# Redesigning a minibinder for a Bacillaceae transcriptional regulator

The target, a transcriptional regulator from Bacillaceae: MAAATQLKKATFKHVEAELYAYPDTKREINKLRQQIMNGTNDDENVGAGRNSYRTPSRPTEQIATRLMTNKFLRNLEEVAYAIDTVYNSLDPTRQKIIKMRYWSGRQSASWERIAMECNLSERSVYNYRKEIIGAIAEKIGWR

The starting binder: SEELEKLINTLARIHVKASMKMLLLANGISPAGLDEDEMRRKTKAALKPMRRFGRGEITYQEAHSEMAEIVNQ

Modelled complex:
């Protein structure tokens, strides 16, 4: 029933940080995708039509740029994908826990308030929290 | 190359700025409780492990562990 491997405390907290950050992560992914399509630094010095004799960086530089941007983007996409996949596999009660705690936009609800709103004991809410965090960690491959 | 290093620095800065507040929150530390000099110091220190991740020297999880250690100092 429960996962066979207990998460390190640091890994548990890391996954929680990623859950809190998930909406920002989606925005960061969009920014990085734009940088891949447009170059690394909003290269306005390519002359905006007037200074067109500037050539872009060499193909080797463009490849290295794409590899570095892709590394950061790929990592963020993997984390976001894991969170999204686990979230969408959960029943409505567990989804409500995530939204109230991590994605409330203004203020995260206390675990006590979440328990009341979900008609659960506090112990049950803490167990669901552990299950959710564990599932995300397992999906990413973090121990 | 100089261009690659600039890219790594830019991406690391974007990511650290986006994640520091949430990392503090997950570790039970109020960002409002840190003065600006301490927040700046921790943010700057966190750039090192994130740049190492960008260079492929460590994994993302390893970089985050170092960031969490910095946050808890």
């Amino acid at each position: 029933m429960a996962a066979a491997t207990q998460l390190k405390k640091a890994t548990f907290k890391h996954v929680e940080a990623e859950l809190y950050a998930y909406p920002d992560t989606k925005r960061e992914i969009n920014k990085l995708r734009q940088q891949i399509m447009n170059g690394t630094n909003d290269d306005e010095n390519v002359g905006a039509g007037r200074n067109s004799y500037r050539t872009p960086s060499r193909p080797t530089e463009q490849i290295a740029t794409r590899l570095m941007t892709n590394k950061f983007l790929r990592n963020l996409e993997e984390v976001a994908y894991a969170i999204d996949t686990v979230y969408n596999s959960l029943d409505p009660t567990r989804q409500k826990i995530i939204k109230m705690r991590y994605w409330s936009g203004r203020q995260s609800a206390s675990w006590e308030r979440i328990a009341m709103e979900c008609n659960l004991s506090e112990r049950s809410v803490y167990n669901y929290r552990k299950e959710i965090i564990g599932a995300i960690a397992e999906k990413i491959g973090w121990r | 190359s100089e261009e690659l290093e600039k890219l790594i620095n830019t991406l690391a800065r974007i990511h650290v700025k986006a994640s520091m507040k949430m990392l503090l929150l997950a570790n039970g530390i109020s960002p409002a409780g840190l003065d600006e000099d301490e927040m700046r110091r921790k943010t700057k220190a966190a750039l090192k492990p994130m740049r190492r991740f960008g260079r492929g020297e460590i994994t993302y999880q390893e970089a985050h562990s170092e960031m969490a250690e910095i946050v808890n100092q």

All structures and outcomes here were computed, and none was measured in an experiment.

Mutant 1. Y60N replaced a tyrosine in the binder's third helix that lay against target H14, N75 and W142 and hydrogen-bonded to target E18. Predicted binding moved downward relative to the starting design, which remained the incumbent. The mutant could not be placed reliably on the target. Asparagine is probably too short to stand in for the ring and its hydroxyl.

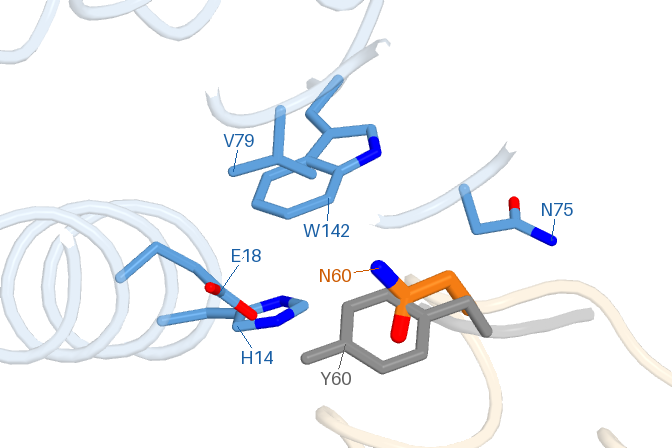
Y60N beside target H14, E18, N75 and W142, with the old side chain gray, the new one orange and target residues blue. Here and below, any dashes link polar atoms that lie close in one sampled model; the discussion ignores those that don't recur across predictions.

Mutant 2. I8F changed a first-helix residue that rested on target M68. This binder was expected to bind less avidly than the incumbent. F8 reached both M68 and F72, and binder K21 gained a salt bridge to target D24. However, binder H15 traded its hydrogen bond to target E28 for contact with F72 and L76, so the bulkier ring may have unsettled the helix's fit.

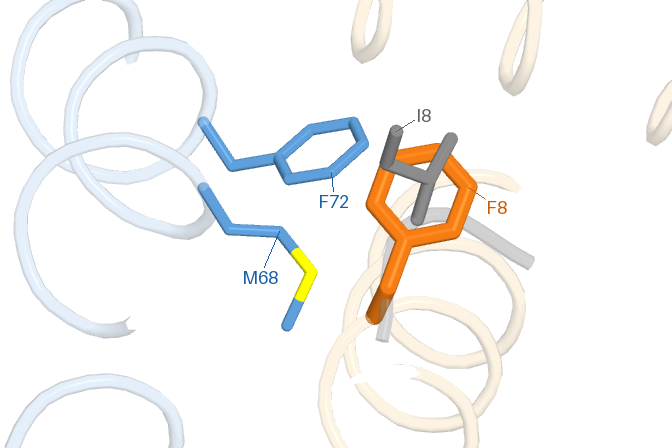
I8F with target M68 and F72.

Mutant 3. S1A, A26S and Y60F came together. Binder S1 had grazed target E61, A26 had sat against target E16, A17 and Y20, and Y60 still held its original contacts. The binder ended up with far worse predicted binding, and its position was uncertain. Phenylalanine lacks the hydroxyl that bonded to E18, a plausible cost, but the three replacements cannot be separated.

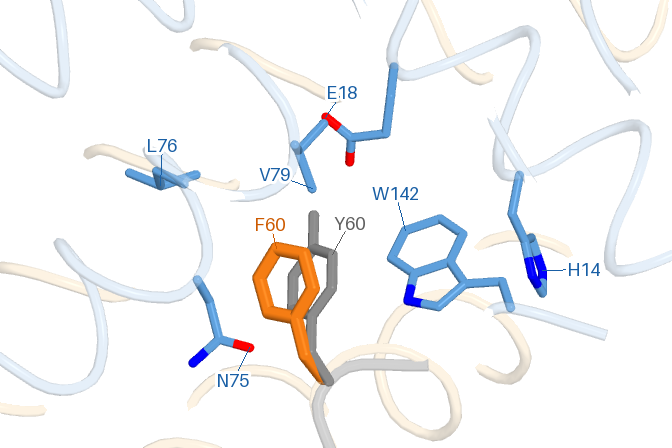
Y60F among target H14, E18, N75 and W142.

Mutant 4. L4P, A12K and F53W were combined. In the first helix, L4 had touched target A64 and M68, and A12 had brushed F72; in the second, F53 had leaned on target K71, F72 and N75. Together they were predicted to make binding much weaker. No trustworthy complex emerged. Proline disrupts helices, and either larger side chain could have crowded F72, so several causes are possible.

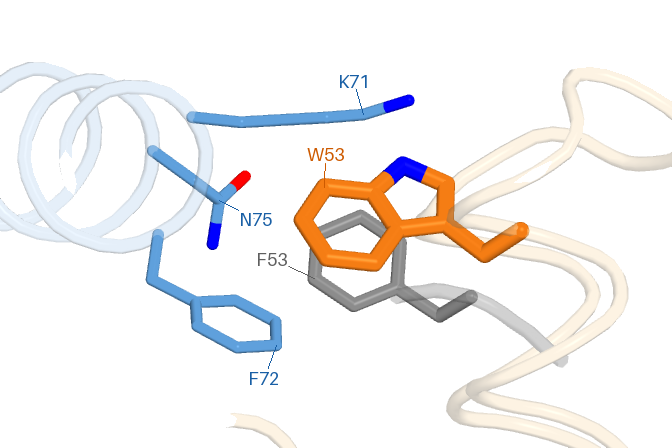
F53W next to target K71, F72 and N75.

Mutant 5. A18R lengthened a first-helix residue that only skimmed target E28. The model suggested that recognition of the target was about unchanged, and the incumbent stayed. R18 formed a salt bridge with target E18, hydrogen-bonded to T25 and lay along E28. The cost of desolvating and immobilizing a long, charged side chain may have cancelled those gains.

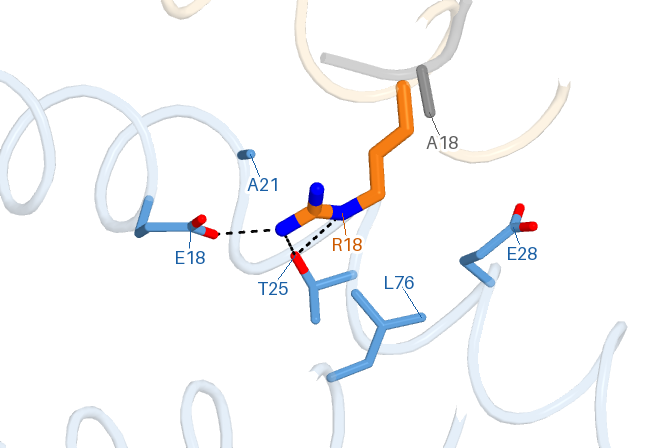
A18R with target E18, T25 and E28.

Mutant 6. R55E reversed the charge of a second-helix residue that had no stable contact with the target. The mutant was predicted to bind more strongly and became the incumbent. E55 made no lasting contact either, so direct interactions do not explain the gain. Longer-range electrostatics might have contributed.

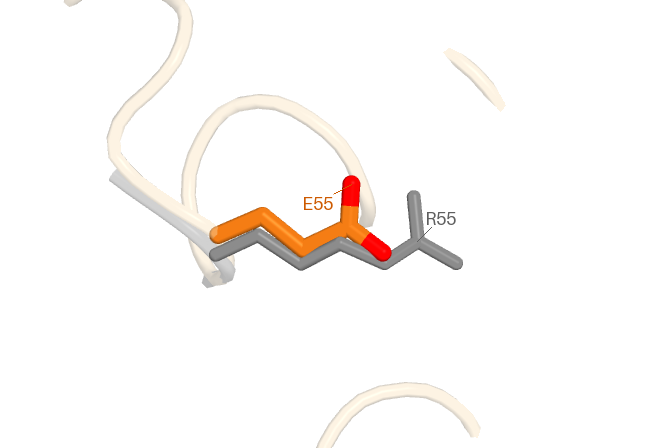
R55E, with no target residue near enough to draw.

Mutant 7. Y60H put a smaller ring in place of the tyrosine that touched target H14, E18, N75 and W142 and hydrogen-bonded to E18. Modelled binding fell steeply, and no dependable pose was found. Histidine is aromatic and can form hydrogen bonds, but it apparently lacked the size and reach for this site.

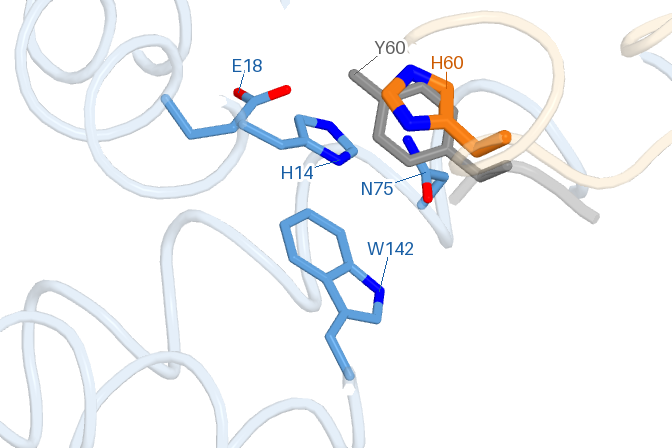
Y60H amid target H14, E18, N75 and W142.

Mutant 8. E3S, S19Y and A32G were made at once. In the first helix, E3 had sat near the like-charged target E61; neither S19 nor the loop residue A32 had held a consistent contact. This binder was expected to bind more avidly, and all three replacements were carried forward. Y19 spread over target A17, E18 and A21, hydrogen-bonding to E18, including its backbone. S3 just brushed E61, and G32 stayed clear. New packing and reduced repulsion could both have helped.

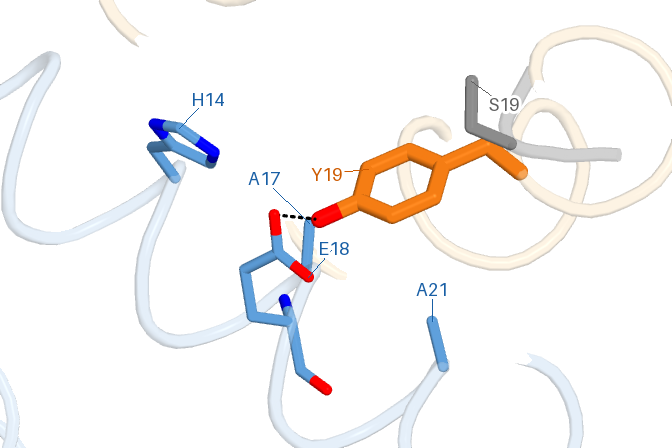
S19Y with target H14, A17, E18 and A21.

Mutant 9. Y19S restored the serine, removing the ring that covered target A17, E18 and A21 and bonded to E18. Predicted binding ended up far worse than the incumbent's, with no convincing placement. Because S3 and G32 remained, this isolated the tyrosine as important in that design, probably for combining a broad surface with a hydrogen-bonding tip.

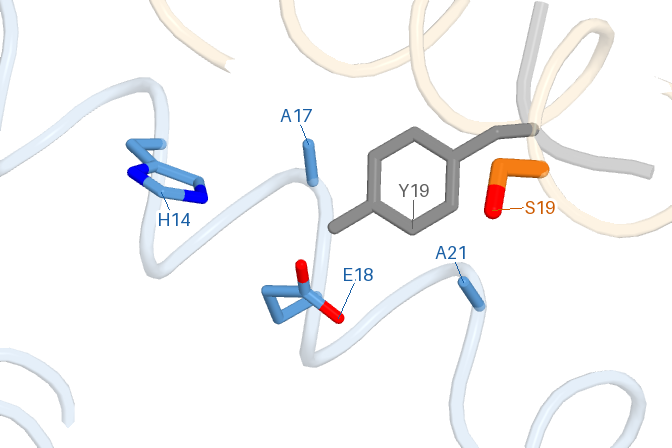
Y19S near target H14, A17, E18 and A21.

Mutant 10. Y19G, L25T and A26L all fell in the first helix. Y19 had covered the patch around target E18, L25 had touched target Y20, and A26 had met target E16, A17 and Y20 while making a backbone hydrogen bond to K13. The set was predicted to weaken binding greatly. G19 lost hold of the target. T25 and L26 kept the old packing partners, but the K13 bond vanished, as did binder Q61's bond to target T11. Losing the tyrosine is a likely cause, though it was not isolated here.

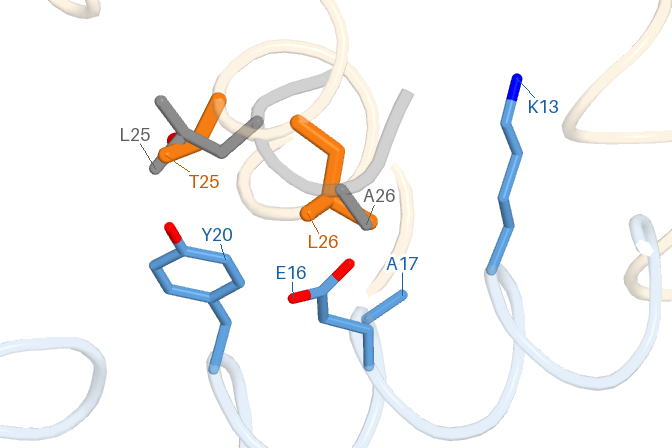
A26L and L25T with target K13, E16, A17 and Y20.

Mutant 11. I8K put a charge on the binder position lying against target M68. The model suggested that this severely hindered recognition. K8 still touched M68, but binder L7 lost that contact and picked up target P56 and E61, while Y19 lost target A17 and its bond to the E18 backbone. A charged group on this greasy face probably disturbed how the helix sat.

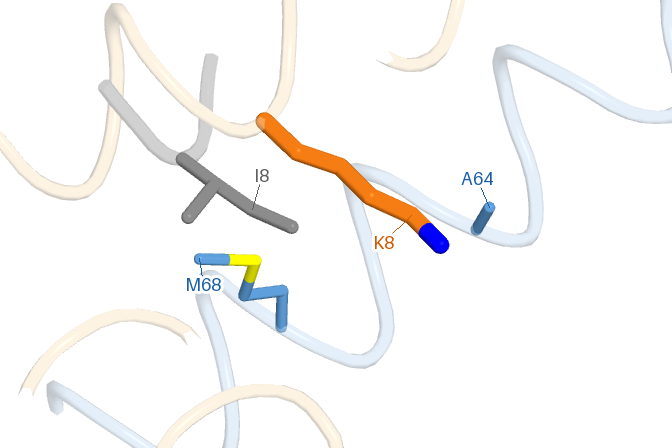
I8K beside target A64 and M68.

Mutant 12. M22Q swapped a first-helix methionine, which rested on target Y20 and A21, for a polar residue of similar length. The mutant was predicted to bind far more strongly and became the incumbent. Q22 hydrogen-bonded to target E16 and the K13 backbone, while nestling against K13 and Y20. The whole binder shifted: L4 gained target T65 and F72, L7 left T65 and M68 and gained E28, and I8 left M68. The amide's hydrogen bonds, which methionine cannot supply, probably favored this new seating.

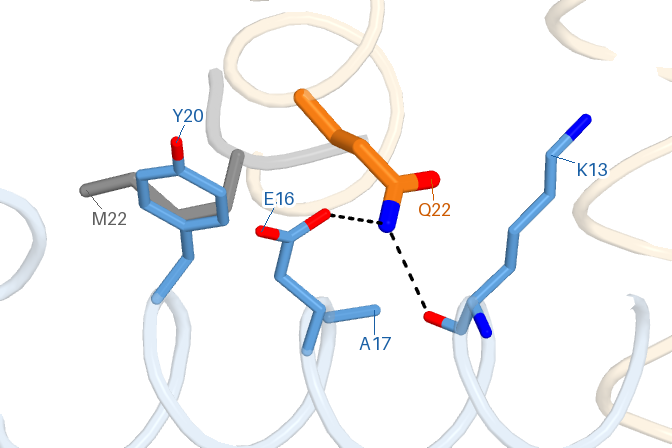
M22Q with target K13, E16, A17 and Y20, the old binder overlaid on the new pose.

Mutant 13. L4I, L11N and Y60H were tried together. Binder L4 had contacted target T65, M68 and F72, L11 had lain on F72 and L76, and Y60 had bonded to E18 while touching N75 and W142. Computed binding dropped sharply, leaving no credible pose. Y60H had already been costly alone, and asparagine seems ill-suited to a hydrophobic patch, but each replacement's share is unknown.

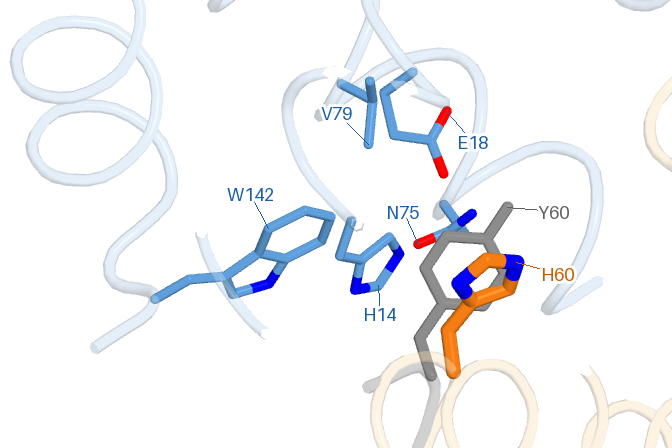
Y60H with target H14, E18, N75, V79 and W142.

Mutant 14. S1A, Q22K and Q61M were combined. Binder S1 had grazed target T65, Q22 had bonded to target K13 and E16, and Q61, in the third helix, had bonded to target T11 and touched W142. This binder was expected to bind much less avidly. A1 made no persistent contact, K22 turned to target A21 and a salt bridge with D24, and M61 kept only W142. The pose shifted, with binder L7 and I8 returning to M68. Losing both glutamines' hydrogen bonds may have outweighed the salt bridge.

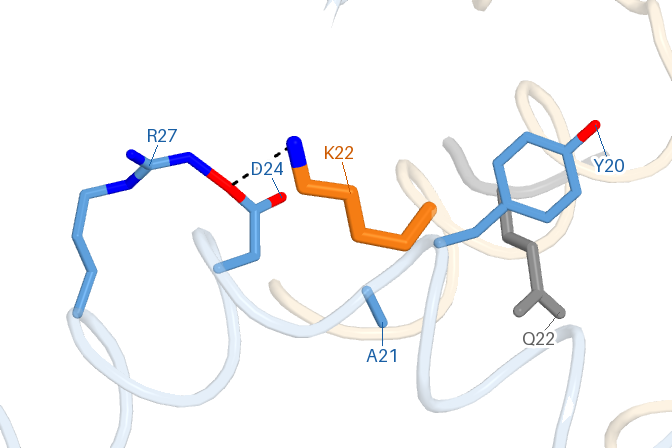
Q22K with target Y20, A21, D24 and R27, the old binder overlaid on the new pose.

Mutant 15. I8K was tested again, now that the isoleucine sat against target F72. The binder ended up with far worse predicted binding and could not be positioned with confidence. In either seating, position 8 faced a nonpolar residue, where burying a charge is likely to be expensive.

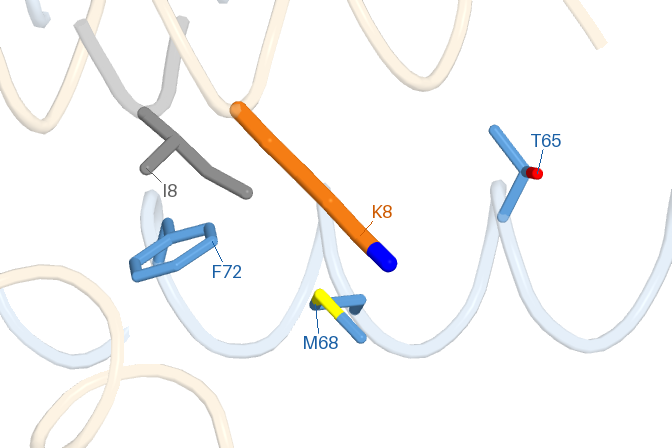
I8K near target T65, M68 and F72, the mutant overlaid on the earlier design's pose.

Mutant 16. E55R restored the arginine at a binder position whose glutamate now touched target M68. It was predicted to make binding much weaker. R55 found no stable partner, and the binder slid, with L7 and I8 back on M68 and L4 off T65 and F72. Glutamate may help hold the newer pose, although one contact with methionine hardly explains the charge preference.

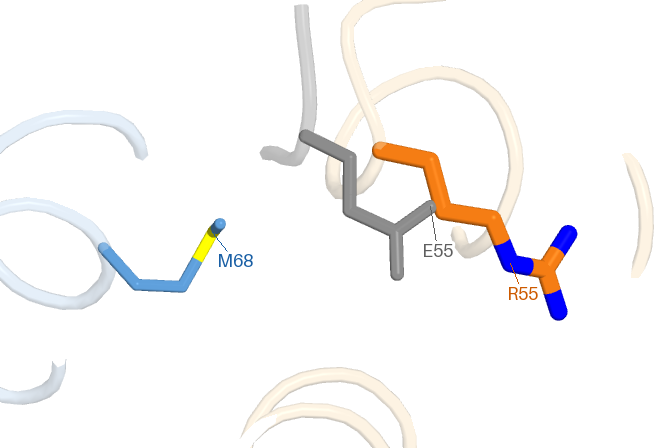
E55R beside target M68.

The best design was mutant 12, carrying E3S, S19Y, M22Q, A32G and R55E, with a confidently modelled interface and far better predicted binding than the start.

Its sequence: SESLEKLINTLARIHVKAYMKQLLLANGISPGGLDEDEMRRKTKAALKPMRRFGEGEITYQEAHSEMAEIVNQ

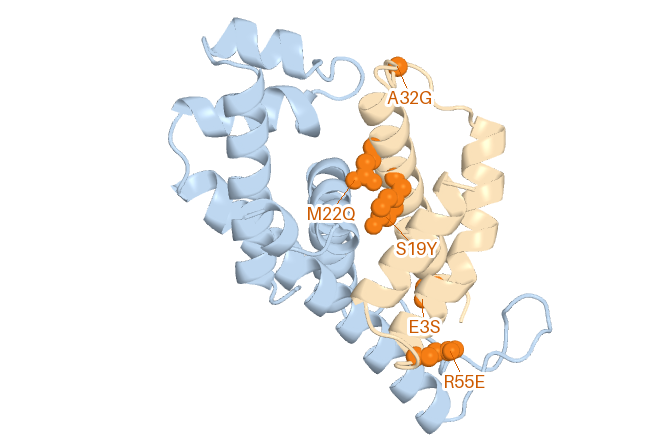
The final complex, with the target pale blue, the binder pale orange and side chains that differ from the start as orange spheres.

For this target, the predictions favor a hydrophobic face over M68, F72 and L76, supplied by binder L4, L7, I8, L11, M50 and F53. Position 8 did best as isoleucine, with phenylalanine worse and lysine far worse.

Around target H14, A17, E18 and W142, they favor tyrosines at binder positions 19 and 60, with Q61 and H64 adding hydrogen bonds. Every mutant that removed either tyrosine fared worse. They also favor glutamine at 22, bonding to target K13 and E16, and glutamate over arginine at 55.

The changes to avoid are charge on the hydrophobic face, smaller residues in place of those tyrosines, and loss of the Q22 amide. Extra contacts were no guarantee: a new salt bridge from binder position 18 left predicted binding about where it was.